Antibody Fv variants against Azotobacter vinelandii rubredoxin

The surface this Fv covers on Azotobacter vinelandii rubredoxin is built around two cysteine-bearing loops and a neighboring strand. It presents a tryptophan and an isoleucine among charged side chains of both signs. All structures here are predicted, and every effect on binding is computed from them rather than measured.

The target sequence is: MSARFEGSYLGDATRLADDAVLECKICWQRYDPAEGDPVWQIPPGTPFAALPAHWRCPRCDGDREQFMVVDG

The starting Fv is: VH: QVQLQQSGPRLVRPSQTLSLTCAISGDSVSNTHVAWSWIRQSPSRGLEWLGRTGAFYRWRNDYAVSVKSRITVNPDTSRNQFTLQLNSVTPEDTALYYCARLGLEKKRPPFEYWGQGTLVTVSS VL: QSALTQPASVSGSPGQSITISCTGTSSDVGIISSVSWYQQHPDKAPKVLLYDDSRRASGVSSRFSGSKSGNTASLTISGLQAEDQADYHCSSPGGGDSWVFGGGTKLTVL

Modelled complex:
């Protein structure tokens, strides 16, 4: 069981810090707010919670809910 | 062309460690666009994904909850292969074991390349 | 139980079309994502037919097609042929396990 995903985010974006970095549990692709997402034309500085509702992992097309907060 | 060739013992006694090897040709175990998986098949459970290793940022491993306490999947870059170790086996671990390459990108088929399979029997 | 439910068996006659369903259970682990389908003949490793719900793998006949609606994916085989007799498995990325497989469907061509 991955406590990282179940304990830190739980699909509730209000629990995320604006600078939280997340990782797709399927393909390990990261979302770092400092870098944004050029594939989806998401500018640097965009928190994960502010991503478009239909945003999906640019690498594997996994849903937003498949992302886990990366510790440290 | 990618080929996966399996090797390892076919009979393992209860409480021992099941060890299998998957040799890779036509690709590298360090390929960051894929992961390397073990999957087993039995009449009672069908196909069951066990775990993977992959080289993205650093070597990473994920394991199925059902075996997480007993499983290790290791890459071997010098021999271009990866291994399965499953500790403390019981007769319920009797199955046909496959290695498979897992595509991690949406343009790649997930389990496109499979080894030939190794039937492992756990019995006294 | 598998996180993905498939019928245990389906049958059809040569030339007919058949459909095999793959439905996720309603837990976090059973919500389907990009679905792939595998054909397995006796004593052979599975062979990927479709991925990303409907995209055909290289060399796969256009008689095989896929779709997904809600939490159910479907594999359709048109123009059924004797060599299509095999087991068919669906798979999807899953929750904590990363990948899950359906229980498999035995297709009999009568």
């Amino acid at each position: 069981m991955s406590a990282r995903f179940e304990g830190s985010y739980l699909g509730d974006a209000t629990r995320l810090a604006d600078d939280a970095v997340l990782e797709c549990k399927i393909c390990w692709q990261r979302y770092d707010p400092a870098e944004g997402d050029p594939v989806w034309q998401i500018p640097p500085g965009t928190p994960f919670a502010a991503l478009p509702a239909h945003w999906r992992c640019p690498r594997c097309d996994g849903d937003r809910e498949q992302f886990m907060v990366v510790d440290g | 062309q990618v080929q996966l060739q399996q090797s390892g013992p076919r009979l393992v006694r209860p409480s021992q460690t099941l060890s299998l090897t998957c040799a890779i040709s036509g690709d590298s175990v360090s390929n960051t666009h894929v992961a390397w998986s073990w999957i087993r098949q039995s009449p009672s459970r069908g196909l069951e994904w066990l775990g993977r290793t992959g080289a993205f940022y650093r070597w990473r491993n994920d394991y199925a909850v059902s075996v997480k306490s007993r499983i290790t999947v290791n890459p071997d870059t010098s021999r271009n292969q990866f291994t399965l170790q499953l500790n403390s086996v019981t007769p319920e671990d009797t199955a046909l074991y496959y290695c498979a390459r897992l595509g991690l990108e949406k343009k790649r088929p997930p389990f496109e390349y499979w080894g030939q399979g190794t039937l492992v029997t756990v019995s006294s | 139980q598998s996180a993905l439910t498939q019928p245990a068996s389906v049958s059809g006659s040569p030339g007919q079309s058949i459909t095999i369903s793959c439905t996720g259970t309603s837990s976090d682990v059973g919500i389907i994502s990009s679905v792939s389908w595998y054909q397995q003949h006796p004593d052979k490793a599975p062979k990927v037919l479709l991925y990303d719900d409907s995209r055909r793998a290289s060399g796969v006949s256009s008689r095989f097609s896929g779709s997904k609606s809600g939490n159910t994916a479907s594999l359709t085989i048109s123009g059924l042929q004797a060599e299509d007799q095999a087991d068919y498995h669906c798979s999807s990325p899953g929750g904590g396990d990363s990948w899950v497989f359906g229980g498999g469907t035995k297709l009999t061509v009568l």

Binder residues carry H: for the heavy chain or L: for the light chain, numbered sequentially rather than by an antibody scheme. Residues without a prefix belong to the target. Each mutant is made from, and compared with, the best design so far, which I call the parent.

The first mutant is H:Leu104→Trp, in CDR-H3, where the leucine rests against Cys27, Trp28 and Arg59. The predicted effect is neutral for binding, so the leucine stays. The tryptophan touches Ile26, Cys27, Trp28 and Cys60, and the Fv shifts on the target. H:Glu105 gains a hydrogen bond to the Cys60 backbone, while H:Ala35 and H:Asp62 stop packing against Trp28. The larger ring apparently trades one set of contacts for another.

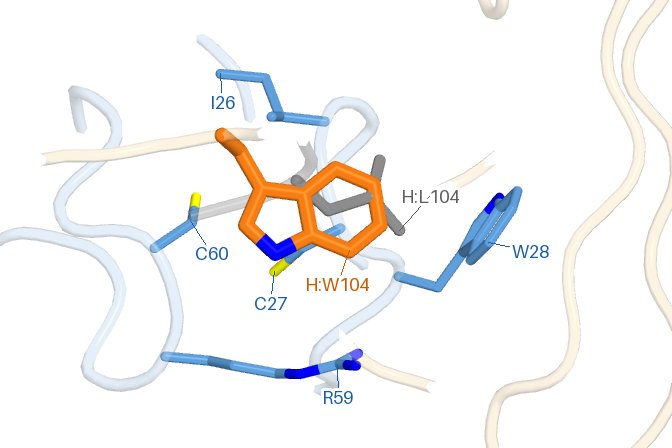
H:Leu104→Trp near Ile26, Cys27, Trp28, Arg59 and Cys60, with the old binder laid onto the new pose, the old side chain in gray, the new one in orange and target residues in blue. Here and below, any dashes link polar atoms that lie close in one sampled model; some don't hold up in repeat predictions, and the text doesn't count them.

Next is H:Arg52→Lys/H:Thr53→Ile/L:Ser34→Val. The arginine, in CDR-H2, hydrogen bonds to the backbone of Lys25 and Ile26 and lies against Trp28. The adjacent threonine only grazes Trp28, as the CDR-L1 serine does Cys60. It seems from the prediction that this variant binds less strongly than the parent. No reliable pose emerges, so there are no new contacts to read. Lysine may be unable to reproduce the hydrogen bonds of arginine's broad guanidinium group, but the three edits cannot be separated.

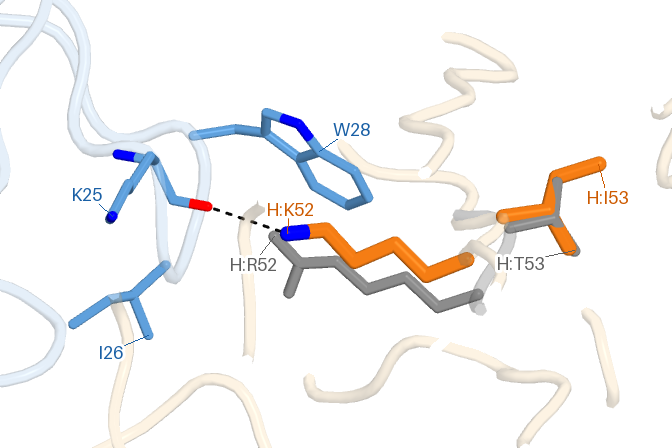
H:Arg52→Lys and H:Thr53→Ile beside Lys25, Ile26 and Trp28.

L:Pro93→Phe changes a CDR-L3 proline that sits against Ile26. Here's the takeaway: predicted binding improves, and this mutant becomes the parent. The phenylalanine keeps Ile26 and also reaches Lys25 and Gln66, while nearby L:Asp97 gains packing and a salt bridge with Lys25. The ring probably covers this patch more fully than proline can, enough to outweigh the loss of H:Glu105's salt bridge to Arg59 and H:Asp62's packing on Trp28.

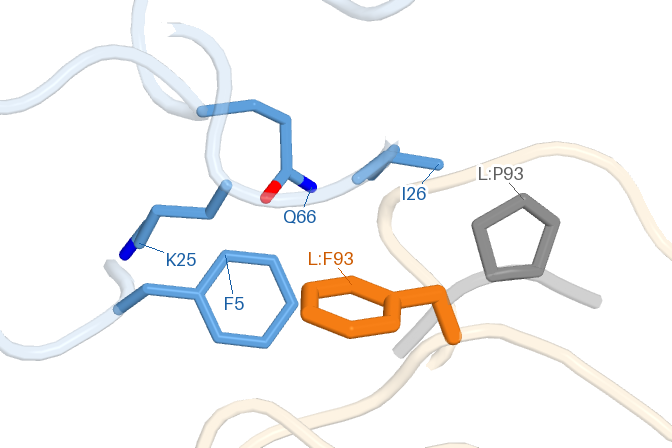
L:Pro93→Phe with Phe5, Lys25, Ile26 and Gln66.

In H:Ala35→Thr/H:Leu104→Phe/H:Glu105→Ile, the CDR-H1 alanine starts out touching Trp28, the leucine touches Cys27, Trp28 and Arg59, and the glutamate just brushes Arg59 and Cys60. This variant's modelled affinity probably sinks below the parent's. The threonine still meets Trp28, and the isoleucine lies on Arg59 and Cys60. The phenylalanine contacts Ile26, Cys27 and Cys60 but leaves Trp28, which both leucine and tryptophan reach from this position. That could be the cost, although no single edit can be blamed.

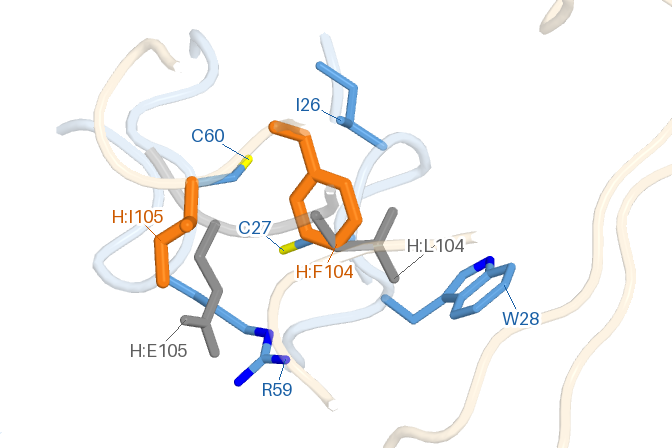
H:Leu104→Phe and H:Glu105→Ile among Ile26, Cys27, Trp28, Arg59 and Cys60.

H:Arg60→Leu replaces a CDR-H2 arginine that pairs with Glu23, leans on Trp28 and sits near the similarly charged Arg30. The computed effect on binding is neutral, and the parent is unchanged. Leucine keeps the Trp28 contact, and H:Tyr57 now hydrogen bonds to Glu23 and Arg30. Those bonds, together with less positive charge around Arg30, plausibly make up for the lost salt bridge.

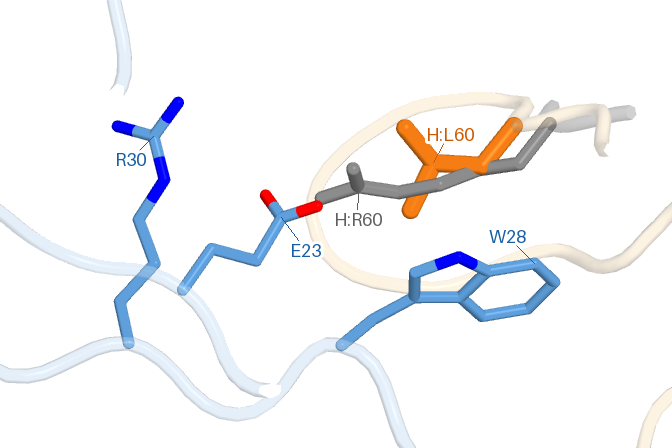
H:Arg60→Leu next to Glu23, Trp28 and Arg30.

H:Arg52→Glu returns to the arginine that holds the Lys25 and Ile26 backbone and flanks Trp28. This variant appears, by prediction, to bind far less strongly than the parent, and it cannot be placed on the target with confidence. Backbone carbonyls need a hydrogen bond donor, which arginine supplies and a carboxylate does not. Since this edit is made alone, it is better evidence than the earlier lysine mutant that the arginine matters.

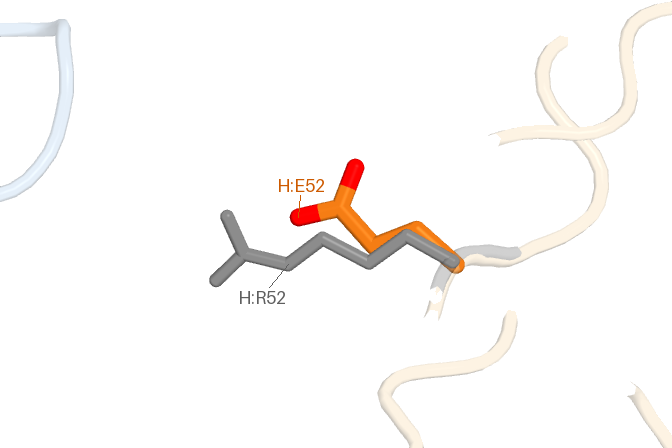
H:Arg52→Glu, with the old binder laid onto the new pose.

H:Phe56→Leu alters a CDR-H2 ring that spans Trp28 and Arg59. The takeaway here is that predicted binding deteriorates. Leucine reaches only Trp28, and H:Leu104 also loses touch with Arg59. New contacts from L:Ile32 to Asp63 and Glu65 do not rescue it. In this parent, which has no salt bridge to Arg59, packing around that arginine may be hard to spare.

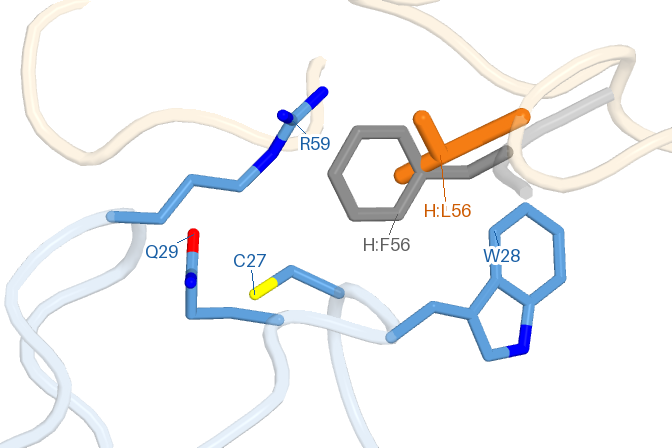
H:Phe56→Leu with Cys27, Trp28, Gln29 and Arg59.

L:Asp97→Glu lengthens the CDR-L3 aspartate that lies against Lys25 and forms a salt bridge with it. The variant's computed affinity probably falls far below the parent's, and no dependable pose is found. The charge is the same, so geometry is the likely issue: an extra methylene may put the carboxylate where it no longer fits beside Lys25.

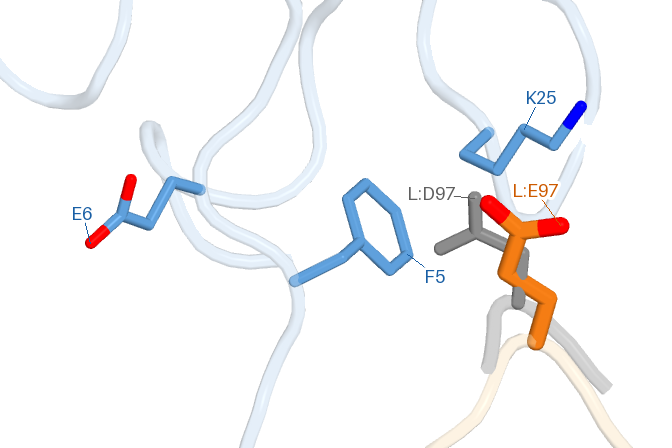
L:Asp97→Glu near Phe5, Glu6 and Lys25.

H:Thr32→Gln/H:Glu105→Trp/L:Asp97→Glu combines that edit of the Lys25 partner with two on the heavy chain. The CDR-H1 threonine makes a backbone hydrogen bond to Arg59, and H:Glu105 skims Arg59 and Cys60. The predicted effect is strongly unfavorable for binding, again without a trustworthy pose. L:Asp97→Glu could account for this by itself, so the result says little about the other two edits.

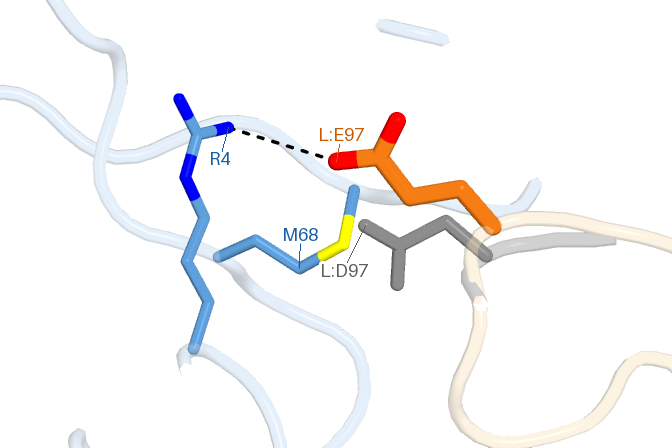
L:Asp97→Glu with Arg4 and Met68, the old binder laid onto the new pose.

H:Glu105→Trp now comes alone, replacing the same glutamate at the fringe of Arg59 and Cys60. It seems that the modelled variant binds about as strongly as the parent, and it is not carried forward. The tryptophan settles against Arg59, and a few contacts appear elsewhere, including L:Ile31 on Arg4. The position seems to have room for bulk without rewarding it.

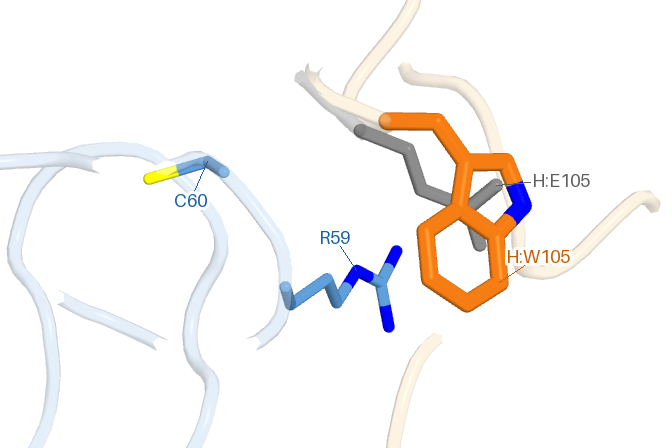
H:Glu105→Trp beside Arg59 and Cys60.

H:Phe56→Tyr adds a hydroxyl to the ring that touches Trp28 and Arg59. Here's the takeaway: predicted binding deteriorates sharply. With no credible pose, contacts cannot explain the drop. One possibility is that the tip of the ring has neither the space nor a hydrogen bond partner for a polar group.

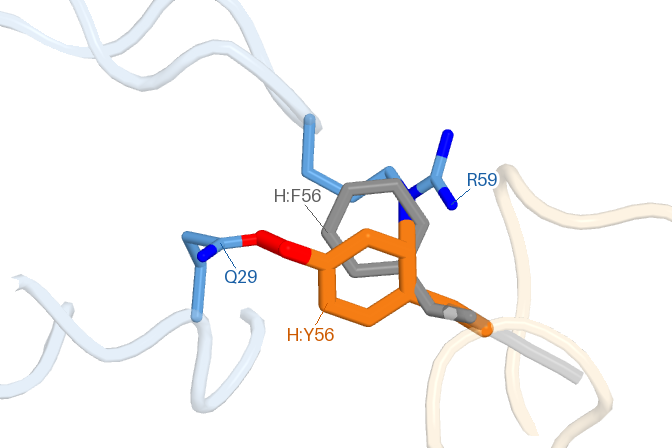
H:Phe56→Tyr near Gln29 and Arg59, with the old binder superposed on the new pose.

H:Thr32→Glu/H:Leu104→Val/H:Lys106→Phe edits three neighbors of Arg59. The threonine makes its backbone hydrogen bond there, and the leucine touches it along with Cys27 and Trp28. The CDR-H3 lysine bonds to it backbone to backbone while lying across Cys60 and Asp61. This variant's predicted affinity probably sinks far below the parent's, and its placement is uncertain. A shorter side chain at H:104 or the loss of a positive charge beside Asp61 could each hurt, but none of these edits is tested alone.

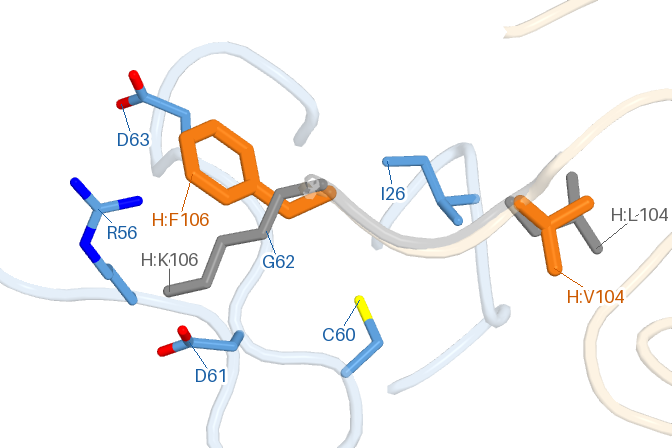
H:Leu104→Val and H:Lys106→Phe with Ile26, Arg56, Cys60, Asp61 and Asp63, the old binder laid onto the new pose.

H:Tyr57→Gly removes a CDR-H2 side chain that rests on Arg30. The computed effect is favorable for binding, and this mutant becomes the parent. Glycine makes no lasting contact itself, but H:Arg58 and H:Arg60 no longer sit close to Arg30, and H:Glu105 regains its salt bridge with Arg59. A more flexible backbone may let the loop ease away from like charge. That is probably only part of the story, since earlier mutants relieve the same crowding without a net gain.

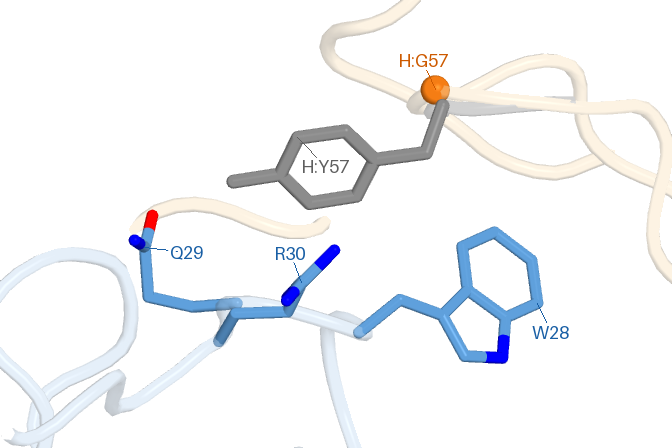
H:Tyr57→Gly next to Trp28, Gln29 and Arg30.

L:Asp97→Met puts an uncharged side chain in place of the aspartate paired with Lys25. It seems from the prediction that this variant binds less strongly than the parent. Methionine touches Phe5, Lys25 and Gln66, and CDR-L1 picks up contacts with Met1 and Arg4, but the Lys25 salt bridge is gone, as is H:Glu105's packing on Arg59. Taken with the glutamate result, this suggests that the position needs both a negative charge and a short reach.

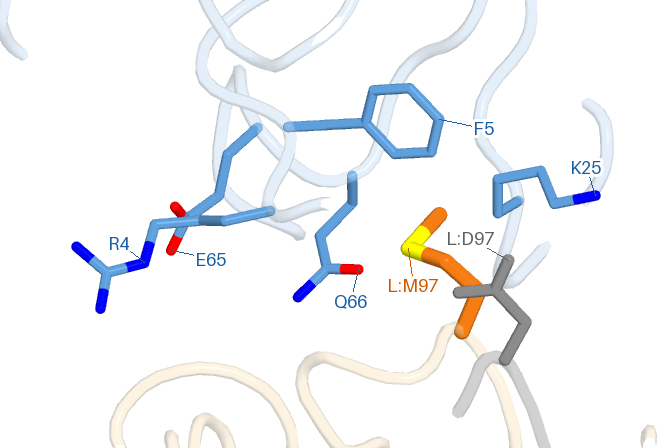
L:Asp97→Met among Arg4, Phe5, Lys25, Glu65 and Gln66.

H:His33→Asp/H:Glu105→Ile/L:Ile31→Arg involves three loops. The CDR-H1 histidine hardly reaches Arg59, the glutamate both packs and pairs with it, and the CDR-L1 isoleucine is in marginal contact with Arg56. The takeaway is that predicted binding improves, and all three edits pass into the parent. H:Asp33 takes over the Arg59 salt bridge, and H:Ile105 lies against that arginine, though H:Leu104 no longer does. L:Arg31 forms salt bridges with Asp63 and Glu65. Better charge matching at two sites is the likely reason, but the credit belongs to the set.

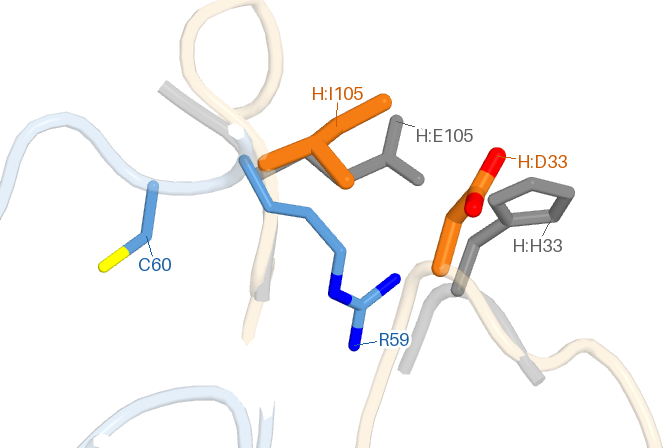
H:His33→Asp and H:Glu105→Ile beside Arg59 and Cys60.

H:Phe56→Pro revisits the ring that contacts Trp28 and Arg59. This variant's modelled affinity probably stays level with the parent's, so phenylalanine remains. Proline touches only Trp28, just as leucine does, yet carries no clear penalty. With H:Asp33 and H:Ile105 now holding Arg59, the ring's contact may matter less, or proline may suit a loop containing H:Gly57. The contacts do not settle which.

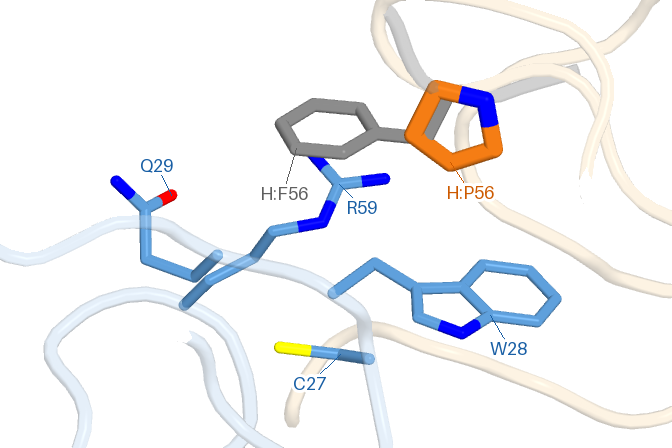
H:Phe56→Pro with Cys27, Trp28, Gln29 and Arg59.

The best design overall carries H:His33→Asp/H:Tyr57→Gly/H:Glu105→Ile/L:Ile31→Arg/L:Pro93→Phe. It is predicted to bind far better than the starting Fv, and its interface is modelled with confidence.

Its sequence is: VH: QVQLQQSGPRLVRPSQTLSLTCAISGDSVSNTDVAWSWIRQSPSRGLEWLGRTGAFGRWRNDYAVSVKSRITVNPDTSRNQFTLQLNSVTPEDTALYYCARLGLIKKRPPFEYWGQGTLVTVSS VL: QSALTQPASVSGSPGQSITISCTGTSSDVGRISSVSWYQQHPDKAPKVLLYDDSRRASGVSSRFSGSKSGNTASLTISGLQAEDQADYHCSSFGGGDSWVFGGGTKLTVL

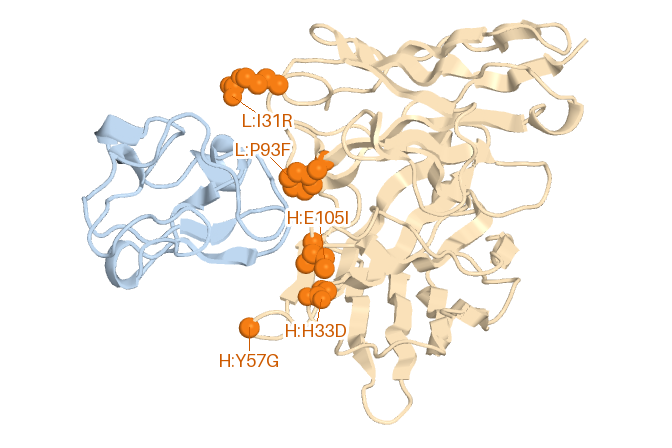
The whole final complex, with the target in pale blue, the binder in pale orange and the side chains that differ from the start as orange spheres.

For this target, the predictions favor a binder that grips the stretch from Lys25 to Trp28. That means an arginine at H:52 donating hydrogen bonds to the backbone, an aromatic ring at L:93 over Lys25, Ile26 and Gln66, and an aspartate at L:97 paired with Lys25. Trp28 is enclosed by H:Ala35, H:Arg52, H:Phe56, H:Arg60 and H:Leu104, with a hydrogen bond from the framework residue H:Asp62.

Around that core, they favor matched charges. Arg59 takes backbone hydrogen bonds from H:Thr32 and H:Lys106. An acid at H:33 and a nonpolar side chain at H:105 suit that arginine, and a base at L:31 suits Asp63 and Glu65, though these three are supported only as a group. Near Arg30, glycine is preferred to tyrosine at H:57.

The predictions argue against an acid at H:52, a longer or uncharged side chain at L:97, and tyrosine or leucine at H:56, at least in the parents tested. Leucine at H:60, tryptophan at H:104 or H:105, and proline at H:56 in the best design are tolerated, but bring no expected gain in binding.